# Nanobody mutants against a bacterial DUF721 domain-containing protein

Target, DUF721 domain-containing protein: MRKFSDQPTPLGDVLRTMANRVKKVDLNIMEEIQALWPSLVEVAVAQSCHPEFVKKQVLIISVPSGAFAQQINLEQESILEGLSVLGDRAPRSLKTTQKP

Starting nanobody, numbered sequentially along the chain: QVQLQESGGGLVQAGGSLRLSCAASGTTNPIDVMGWYRQAPGKEREFVATILRDGIAIYADSVKGRFTISRDNAKNTVYLQMNSLKPEDTAVYYCAVIVKLNSPFRSVSLYWGQGTQVTVSS

Every structure and binding outcome here was predicted by computation, and none was measured.

## Val33Ala/Ile98Val

Val33Ala/Ile98Val had lower predicted affinity than the starting design, which remained the running best. Val33 in CDR1 had rested on the target's Leu36, and Ile98 in CDR3 on its Leu40, Gly82 and Val85. Both swaps trimmed nonpolar side chains, but the mutant could not be placed reliably, leaving their separate effects unknown.

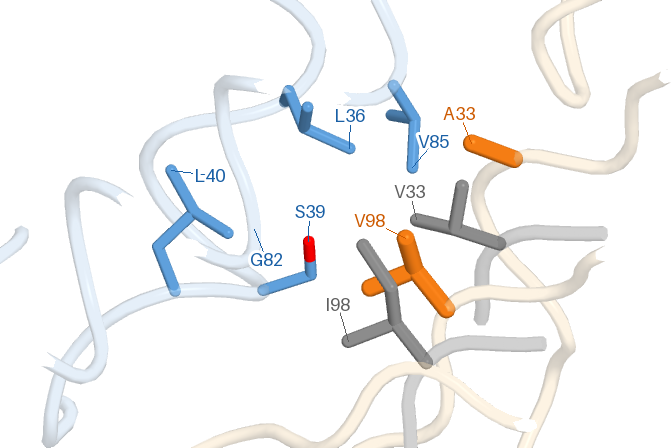
Val33Ala/Ile98Val near target Leu36, Leu40 and Val85, with old side chains gray, new ones orange and target residues blue. Dashes in these pictures mark polar contacts in a single prediction; the text counts only contacts that most of the models share.

## Ser107Arg/Val108Pro

Ser107Arg/Val108Pro, in CDR3, gave a predicted loss and was dropped. Ser107 had contacted target Val41 and hydrogen-bonded to Glu75, while Val108 lay against target Leu40 and made a backbone hydrogen bond to Ser78. The new binding mode was uncertain, but arginine may have been too bulky, and proline lacks a backbone NH to donate.

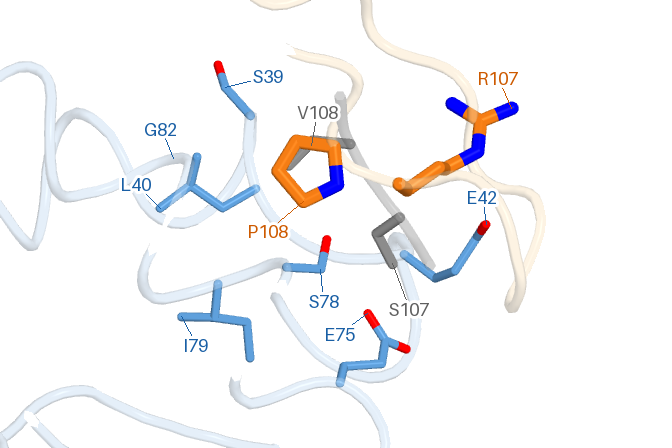
Ser107Arg/Val108Pro overlaid on the earlier pose, near target Leu40, Glu75 and Ser78.

## Ile56Leu/Leu110Ile

Ile56Leu/Leu110Ile left predicted affinity about unchanged and was not adopted. Position 56 in CDR2, previously without a consistent contact, grazed target Ala35. Ile110 in CDR3 lay against target Glu81 as leucine had, although framework Tyr37 lost its hydrogen bond to the backbone of target Ser84. These exchanges between isomers appeared to be tolerated.

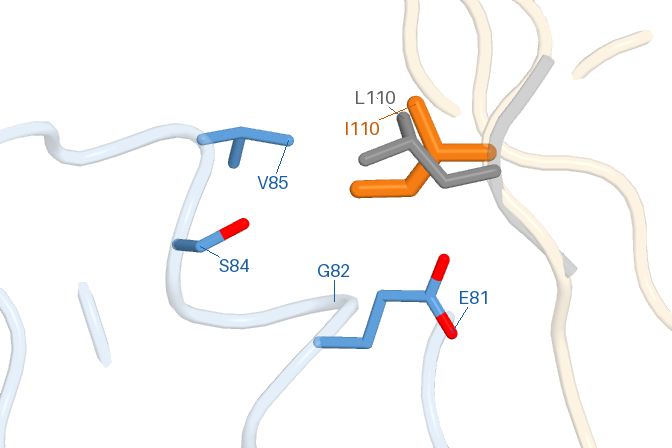
Leu110Ile beside target Glu81, Ser84 and Val85.

## Lys100Thr/Arg106Gly

Predicted affinity fell sharply with Lys100Thr/Arg106Gly, and the mutant was discarded. In CDR3, Lys100 had hydrogen-bonded to the backbone of target Pro38 and Val41, and Arg106 had formed a salt bridge with target Glu81. No dependable complex emerged, plausibly because neither replacement had the reach or positive charge for those interactions.

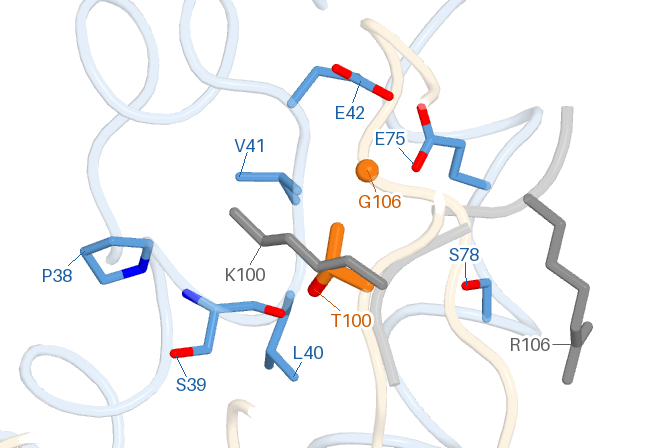
Lys100Thr/Arg106Gly overlaid on the earlier pose, near target Pro38, Val41 and Ser78.

## Thr50Ser/Leu110Asp

Thr50Ser/Leu110Asp produced a large predicted loss and was rejected. Thr50 in CDR2 had only brushed target Val85, whereas Leu110 had leaned on target Glu81. Aspartate beside that glutamate could be repelled, though the mutant's placement was unresolved and the serine's share unknown.

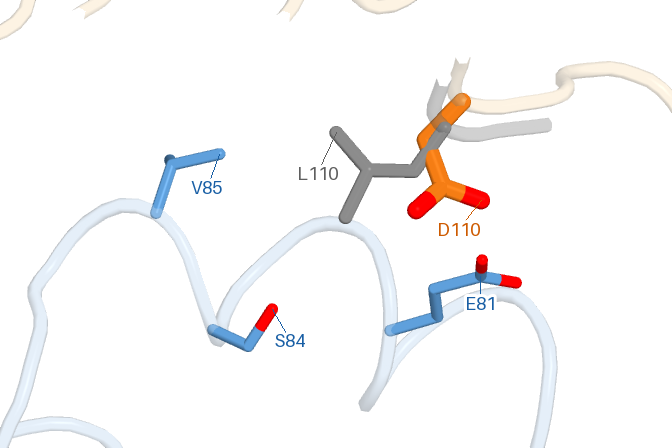
Leu110Asp overlaid on the earlier pose, near target Glu81 and Val85.

## Ile58Lys

Ile58Lys was inferior by the score, so the running best stood. This CDR2 isoleucine had nestled against target Glu32 and Leu86. Although lysine might have paired with the glutamate, no convincing binding mode was found, suggesting that nonpolar packing mattered more here than an opposite charge.

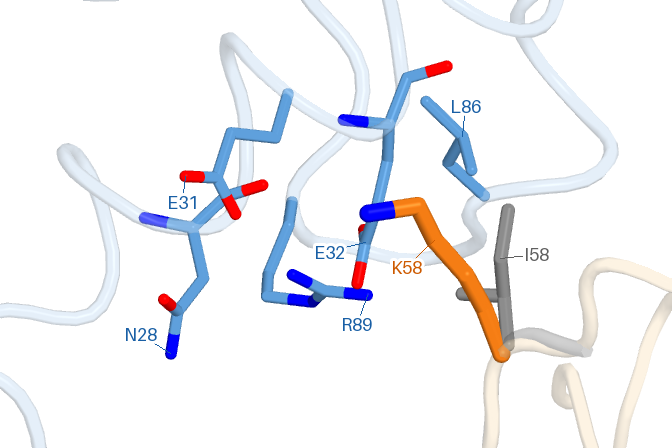
Ile58Lys overlaid on the earlier pose, near target Glu32, Leu86 and Arg89.

## Ser107Tyr/Leu110Glu

With Ser107Tyr/Leu110Glu, predicted affinity was much lower, and neither swap was kept. A large ring replaced the serine beside target Val41 and Glu75, and an acid again replaced the leucine beside target Glu81. Crowding, repulsion or both could explain why the model did not settle on a complex.

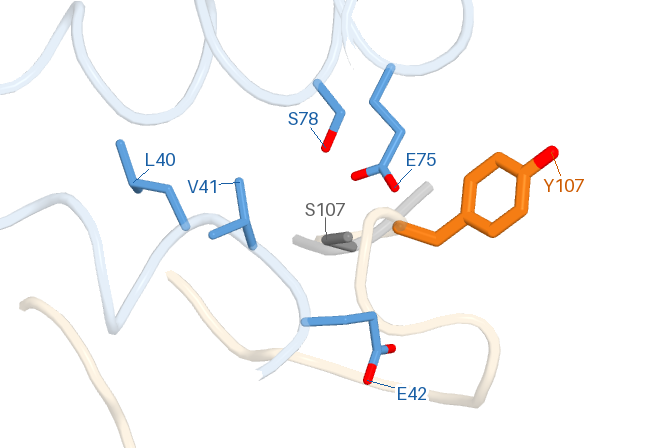
Ser107Tyr overlaid on the earlier pose, near target Val41, Glu75 and Ser78.

## Leu52Ile/Ser109Arg

Leu52Ile/Ser109Arg increased predicted affinity and became the running best. Ile52 in CDR2 kept leucine's contacts with target Ala35 and Leu36. Arg109 in CDR3 lightly touched target Glu81, where serine had made no lasting contact. Nearby, Arg106 gained a salt bridge to target Glu77 and Leu110 a backbone hydrogen bond to Glu81, while Pro104 lost its backbone bond to target Gln71. Extra positive charge may have suited this acidic helix, but neither swap was tested alone.

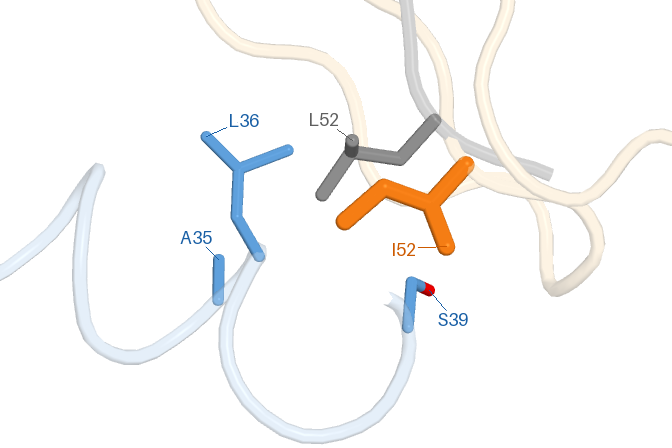
Leu52Ile beside target Ala35, Leu36 and Ser39.

## Asp32Leu/Ile52Tyr

A large predicted loss followed Asp32Leu/Ile52Tyr, which was set aside. Asp32 in CDR1 had lightly touched target Ser39, and Ile52 had fitted against target Ala35 and Leu36. Leucine removed a side chain able to hydrogen-bond, and tyrosine may have overfilled its site, but the structure was too uncertain to distinguish these causes.

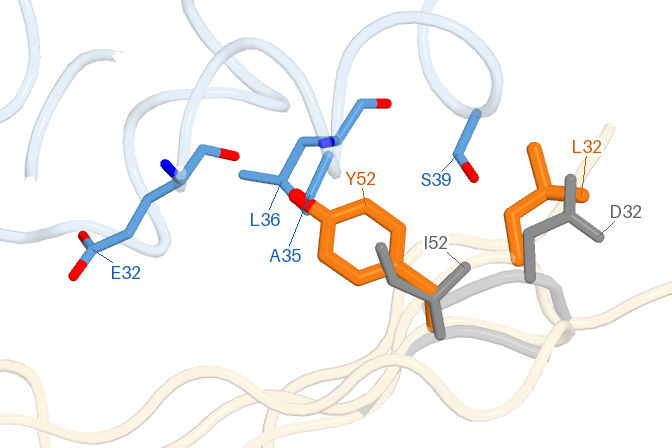
Asp32Leu/Ile52Tyr overlaid on the earlier pose, near target Ala35, Leu36 and Ser39.

## Ser103Lys/Val108Gly

Ser103Lys/Val108Gly decreased predicted affinity and was not retained. Lys103 in CDR3 gained only a glancing contact with target Glu42. Gly108 preserved the backbone hydrogen bond to target Ser78 but lost valine's contact with Leu40. The binder's Arg106 also parted from target Glu77 and Ser78, and its Ser107 lost a backbone bond to Ser78. Valine may therefore have helped seat the whole loop.

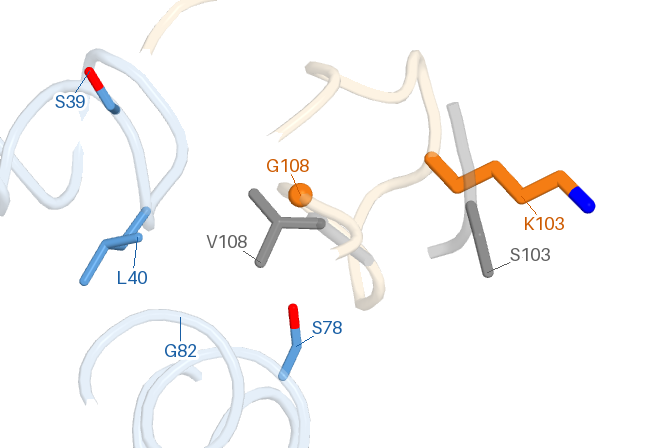
Ser103Lys/Val108Gly with target Ser39, Leu40 and Ser78.

## Ile56Thr/Arg106Leu

Ile56Thr/Arg106Leu was markedly inferior by the score and went no further. Ile56 had merely skimmed target Ala35, whereas Arg106 had bridged target Glu77 and Glu81. Leucine cannot form salt bridges, making it the likelier cause, although the mutant's own contacts could not be established.

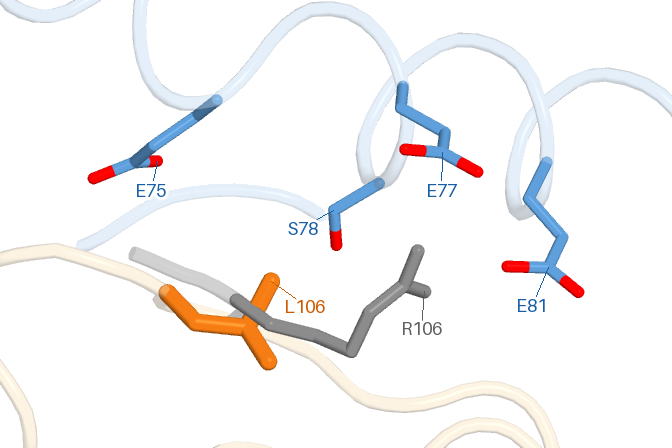
Arg106Leu near target Glu77, Ser78 and Glu81.

## Tyr59Glu/Val108Tyr

Predicted affinity dropped steeply for Tyr59Glu/Val108Tyr, leaving the running best in place. Tyr59 in CDR2 had made no persistent target contact, while Val108 had sat against target Leu40 and bonded to Ser78 through its backbone. No reliable arrangement was obtained. Tyrosine may have been too large at 108, though an indirect effect of Glu59 remained possible.

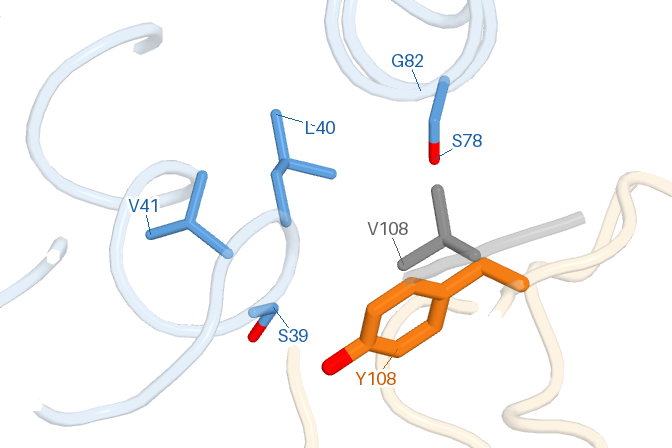
Val108Tyr overlaid on the earlier pose, near target Leu40, Ser78 and Gly82.

## Ile98Val

Ile98Val alone gave a predicted gain and was carried forward. Valine touched target Leu40, Gly82 and Val85 more lightly than isoleucine had, and the binder's Val33 gained a contact with Val85. The shorter side chain may have let its neighbour settle closer. This cast suspicion on Val33Ala in the earlier double mutant, although the backgrounds differed.

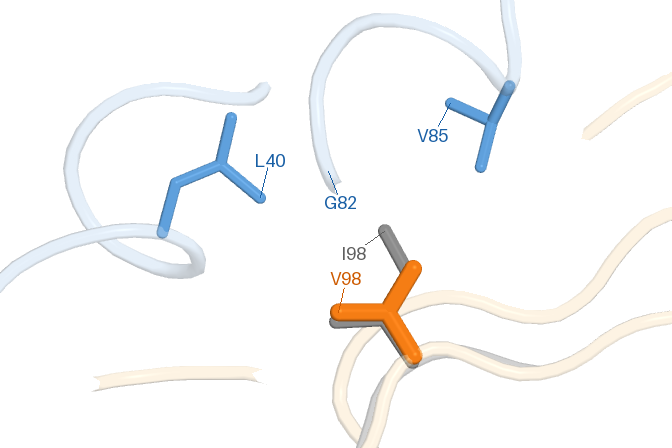
Ile98Val beside target Leu40, Gly82 and Val85.

## Asp32Glu/Lys100Arg

Asp32Glu/Lys100Arg led to much lower predicted affinity and was not adopted. Asp32 had hydrogen-bonded to target Ser39, and Lys100 to the backbone of target Pro38 and Val41. Both swaps preserved charge while lengthening the side chain, yet the model could not position the mutant with confidence. The old contacts did not explain this.

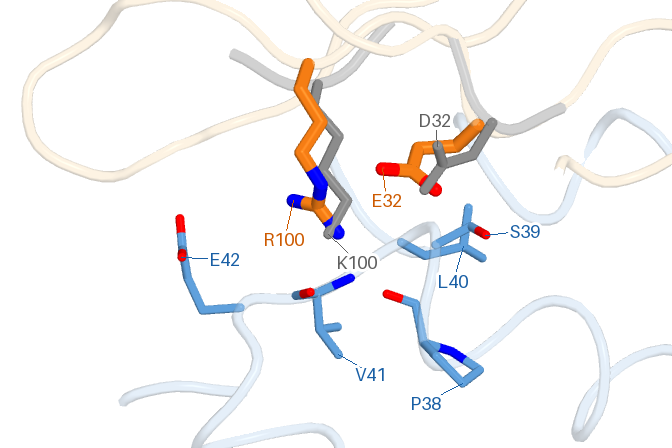
Asp32Glu/Lys100Arg overlaid on the earlier pose, near target Pro38, Ser39 and Val41.

## Asp32Tyr/Val98Ala/Pro104Phe

Asp32Tyr/Val98Ala/Pro104Phe incurred a large predicted loss and was abandoned. Tyrosine replaced the acid bonded to target Ser39, and alanine shortened a side chain already only just reaching target Leu40 and Val85. Phenylalanine replaced a CDR3 proline that had brushed target Gln71 and Glu75. The resulting complex was poorly defined, and any of these swaps could have contributed.

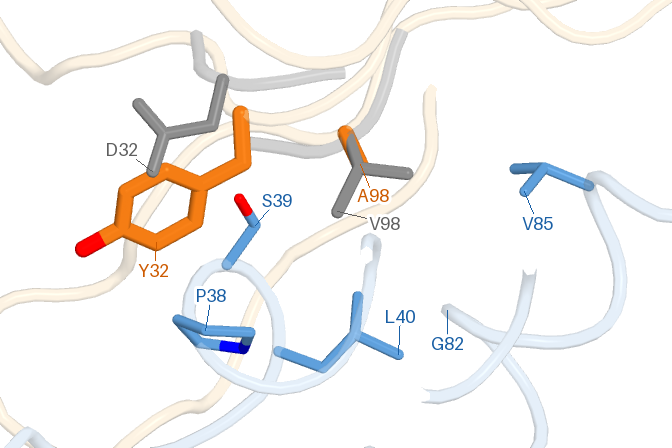
Asp32Tyr/Val98Ala overlaid on the earlier pose, near target Ser39, Leu40 and Val85.

## Ile52Val/Ser107Arg

For Ile52Val/Ser107Arg, predicted affinity decreased greatly, and the running best was unchanged. Valine offered less surface to target Ala35 and Leu36. Arginine displaced a serine that had touched target Val41 and hydrogen-bonded to Glu75 and Ser78. The binding mode was again unresolved, consistent with limited room at 107 despite the nearby target acid.

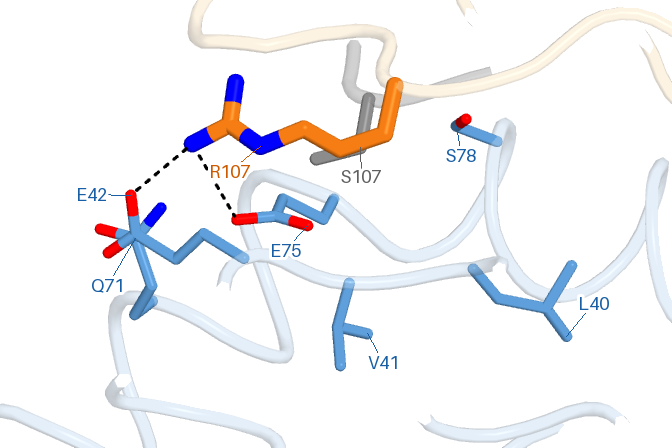
Ser107Arg near target Val41, Glu75 and Ser78.

## Arg106Tyr

Arg106Tyr by itself caused a large predicted loss and was rejected. Arginine's salt bridges to target Glu77 and Glu81 disappeared, and tyrosine lay against target Glu42 instead. The binder also lost its Asp32 hydrogen bond to target Ser39, its Val33 contact with Val85 and its Ser107 contact with Val41. Arg106 thus seemed to anchor the wider interface.

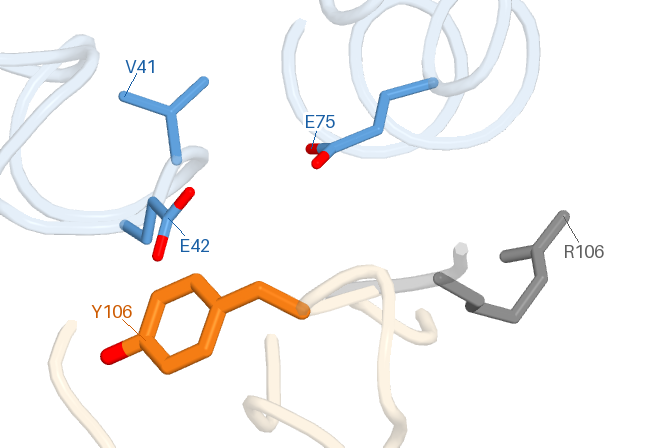
Arg106Tyr near target Val41, Glu42 and Glu75, with the old binder overlaid on the new pose.

## Asp32Glu/Lys100Arg/Ser107Pro

Asp32Glu/Lys100Arg/Ser107Pro was superior by the score and became the running best. The binder's Glu32 kept the hydrogen bond to target Ser39, and Arg100 bonded to the backbone of target Ser39 as well as Pro38 and Val41. Pro107 gave up serine's hydrogen bonds but fitted against target Val41 and Glu75, while Arg106 added packing against target Glu77.

The first two swaps had scored far lower on the same background, so Ser107Pro made the difference in this combination. Its compact ring may have held CDR3 in a suitable shape.

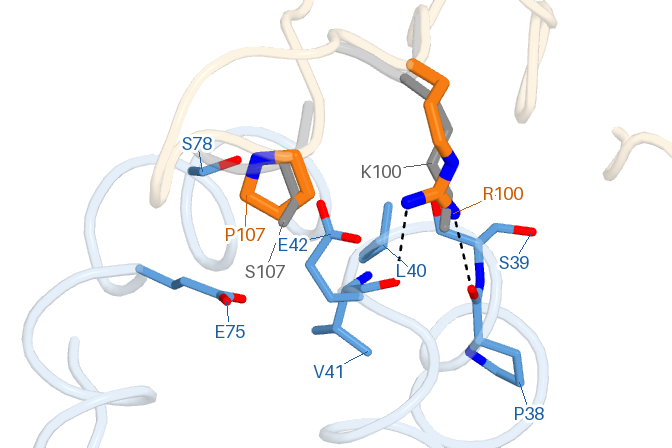
Lys100Arg/Ser107Pro beside target Pro38, Ser39, Val41 and Glu75.

## Phe105Leu

Phe105Leu made no appreciable difference to predicted affinity and was not kept. Leucine at this CDR3 position met target Leu74 as phenylalanine had, suggesting that the contact did not require an aromatic ring.

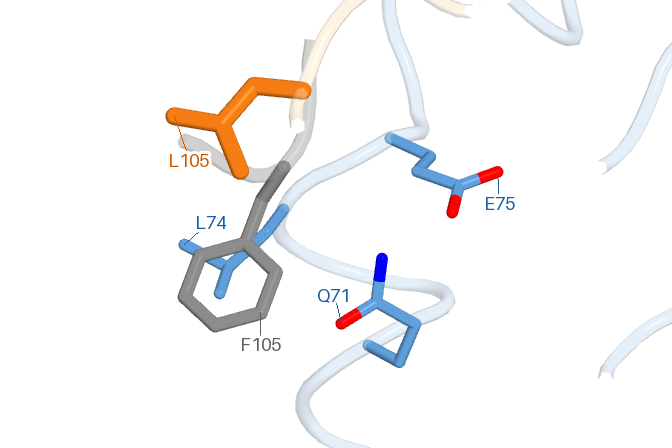
Phe105Leu beside target Gln71, Leu74 and Glu75.

## The final design and what the target favors

The best design overall carried Asp32Glu/Leu52Ile/Ile98Val/Lys100Arg/Ser107Pro/Ser109Arg. It had a confidently modelled interface and far higher predicted affinity than the start.

Final nanobody: QVQLQESGGGLVQAGGSLRLSCAASGTTNPIEVMGWYRQAPGKEREFVATIIRDGIAIYADSVKGRFTISRDNAKNTVYLQMNSLKPEDTAVYYCAVVVRLNSPFRPVRLYWGQGTQVTVSS

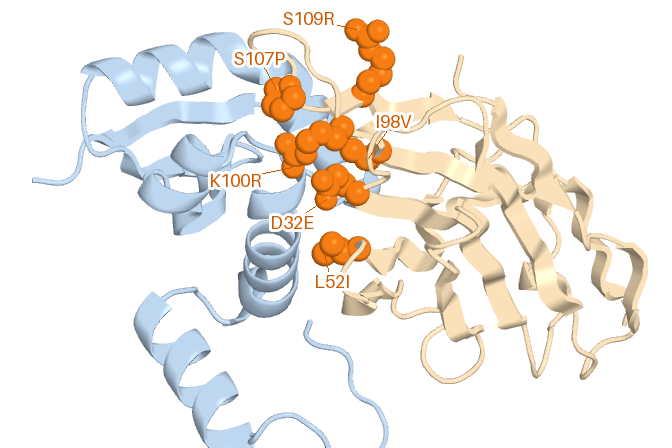
The final complex, with the target pale blue, the binder pale orange and side chains that differ from the start as orange spheres.

The predictions favored a CDR3 anchored by positive charge, most clearly Arg106 between the target's helical Glu77 and Glu81. They also favored a long basic side chain at binder position 100, reaching the backbone of target Pro38, Ser39 and Val41, and an acid at binder position 32, bonding to Ser39. Glutamate and arginine at 32 and 100 were favored only alongside Pro107.

Elsewhere, the models favored closely fitting nonpolar residues. The binder's Val33, Ile52 and Ile58 covered target Ala35, Leu36, Val85 and Leu86, supported by framework Tyr37 and Phe47. Its Val98 and Val108 met target Leu40, and Pro107 met target Val41. Phenylalanine or leucine served at binder position 105, and leucine or isoleucine at 110.

The predictions argued most directly against replacing the binder's Arg106 or putting lysine at 58. With less certainty, because other swaps accompanied them, they disfavored acids at binder position 110, bulky residues at 32, 52, 107 or 108, proline or glycine at 108, and trimming Val33 or Ile52.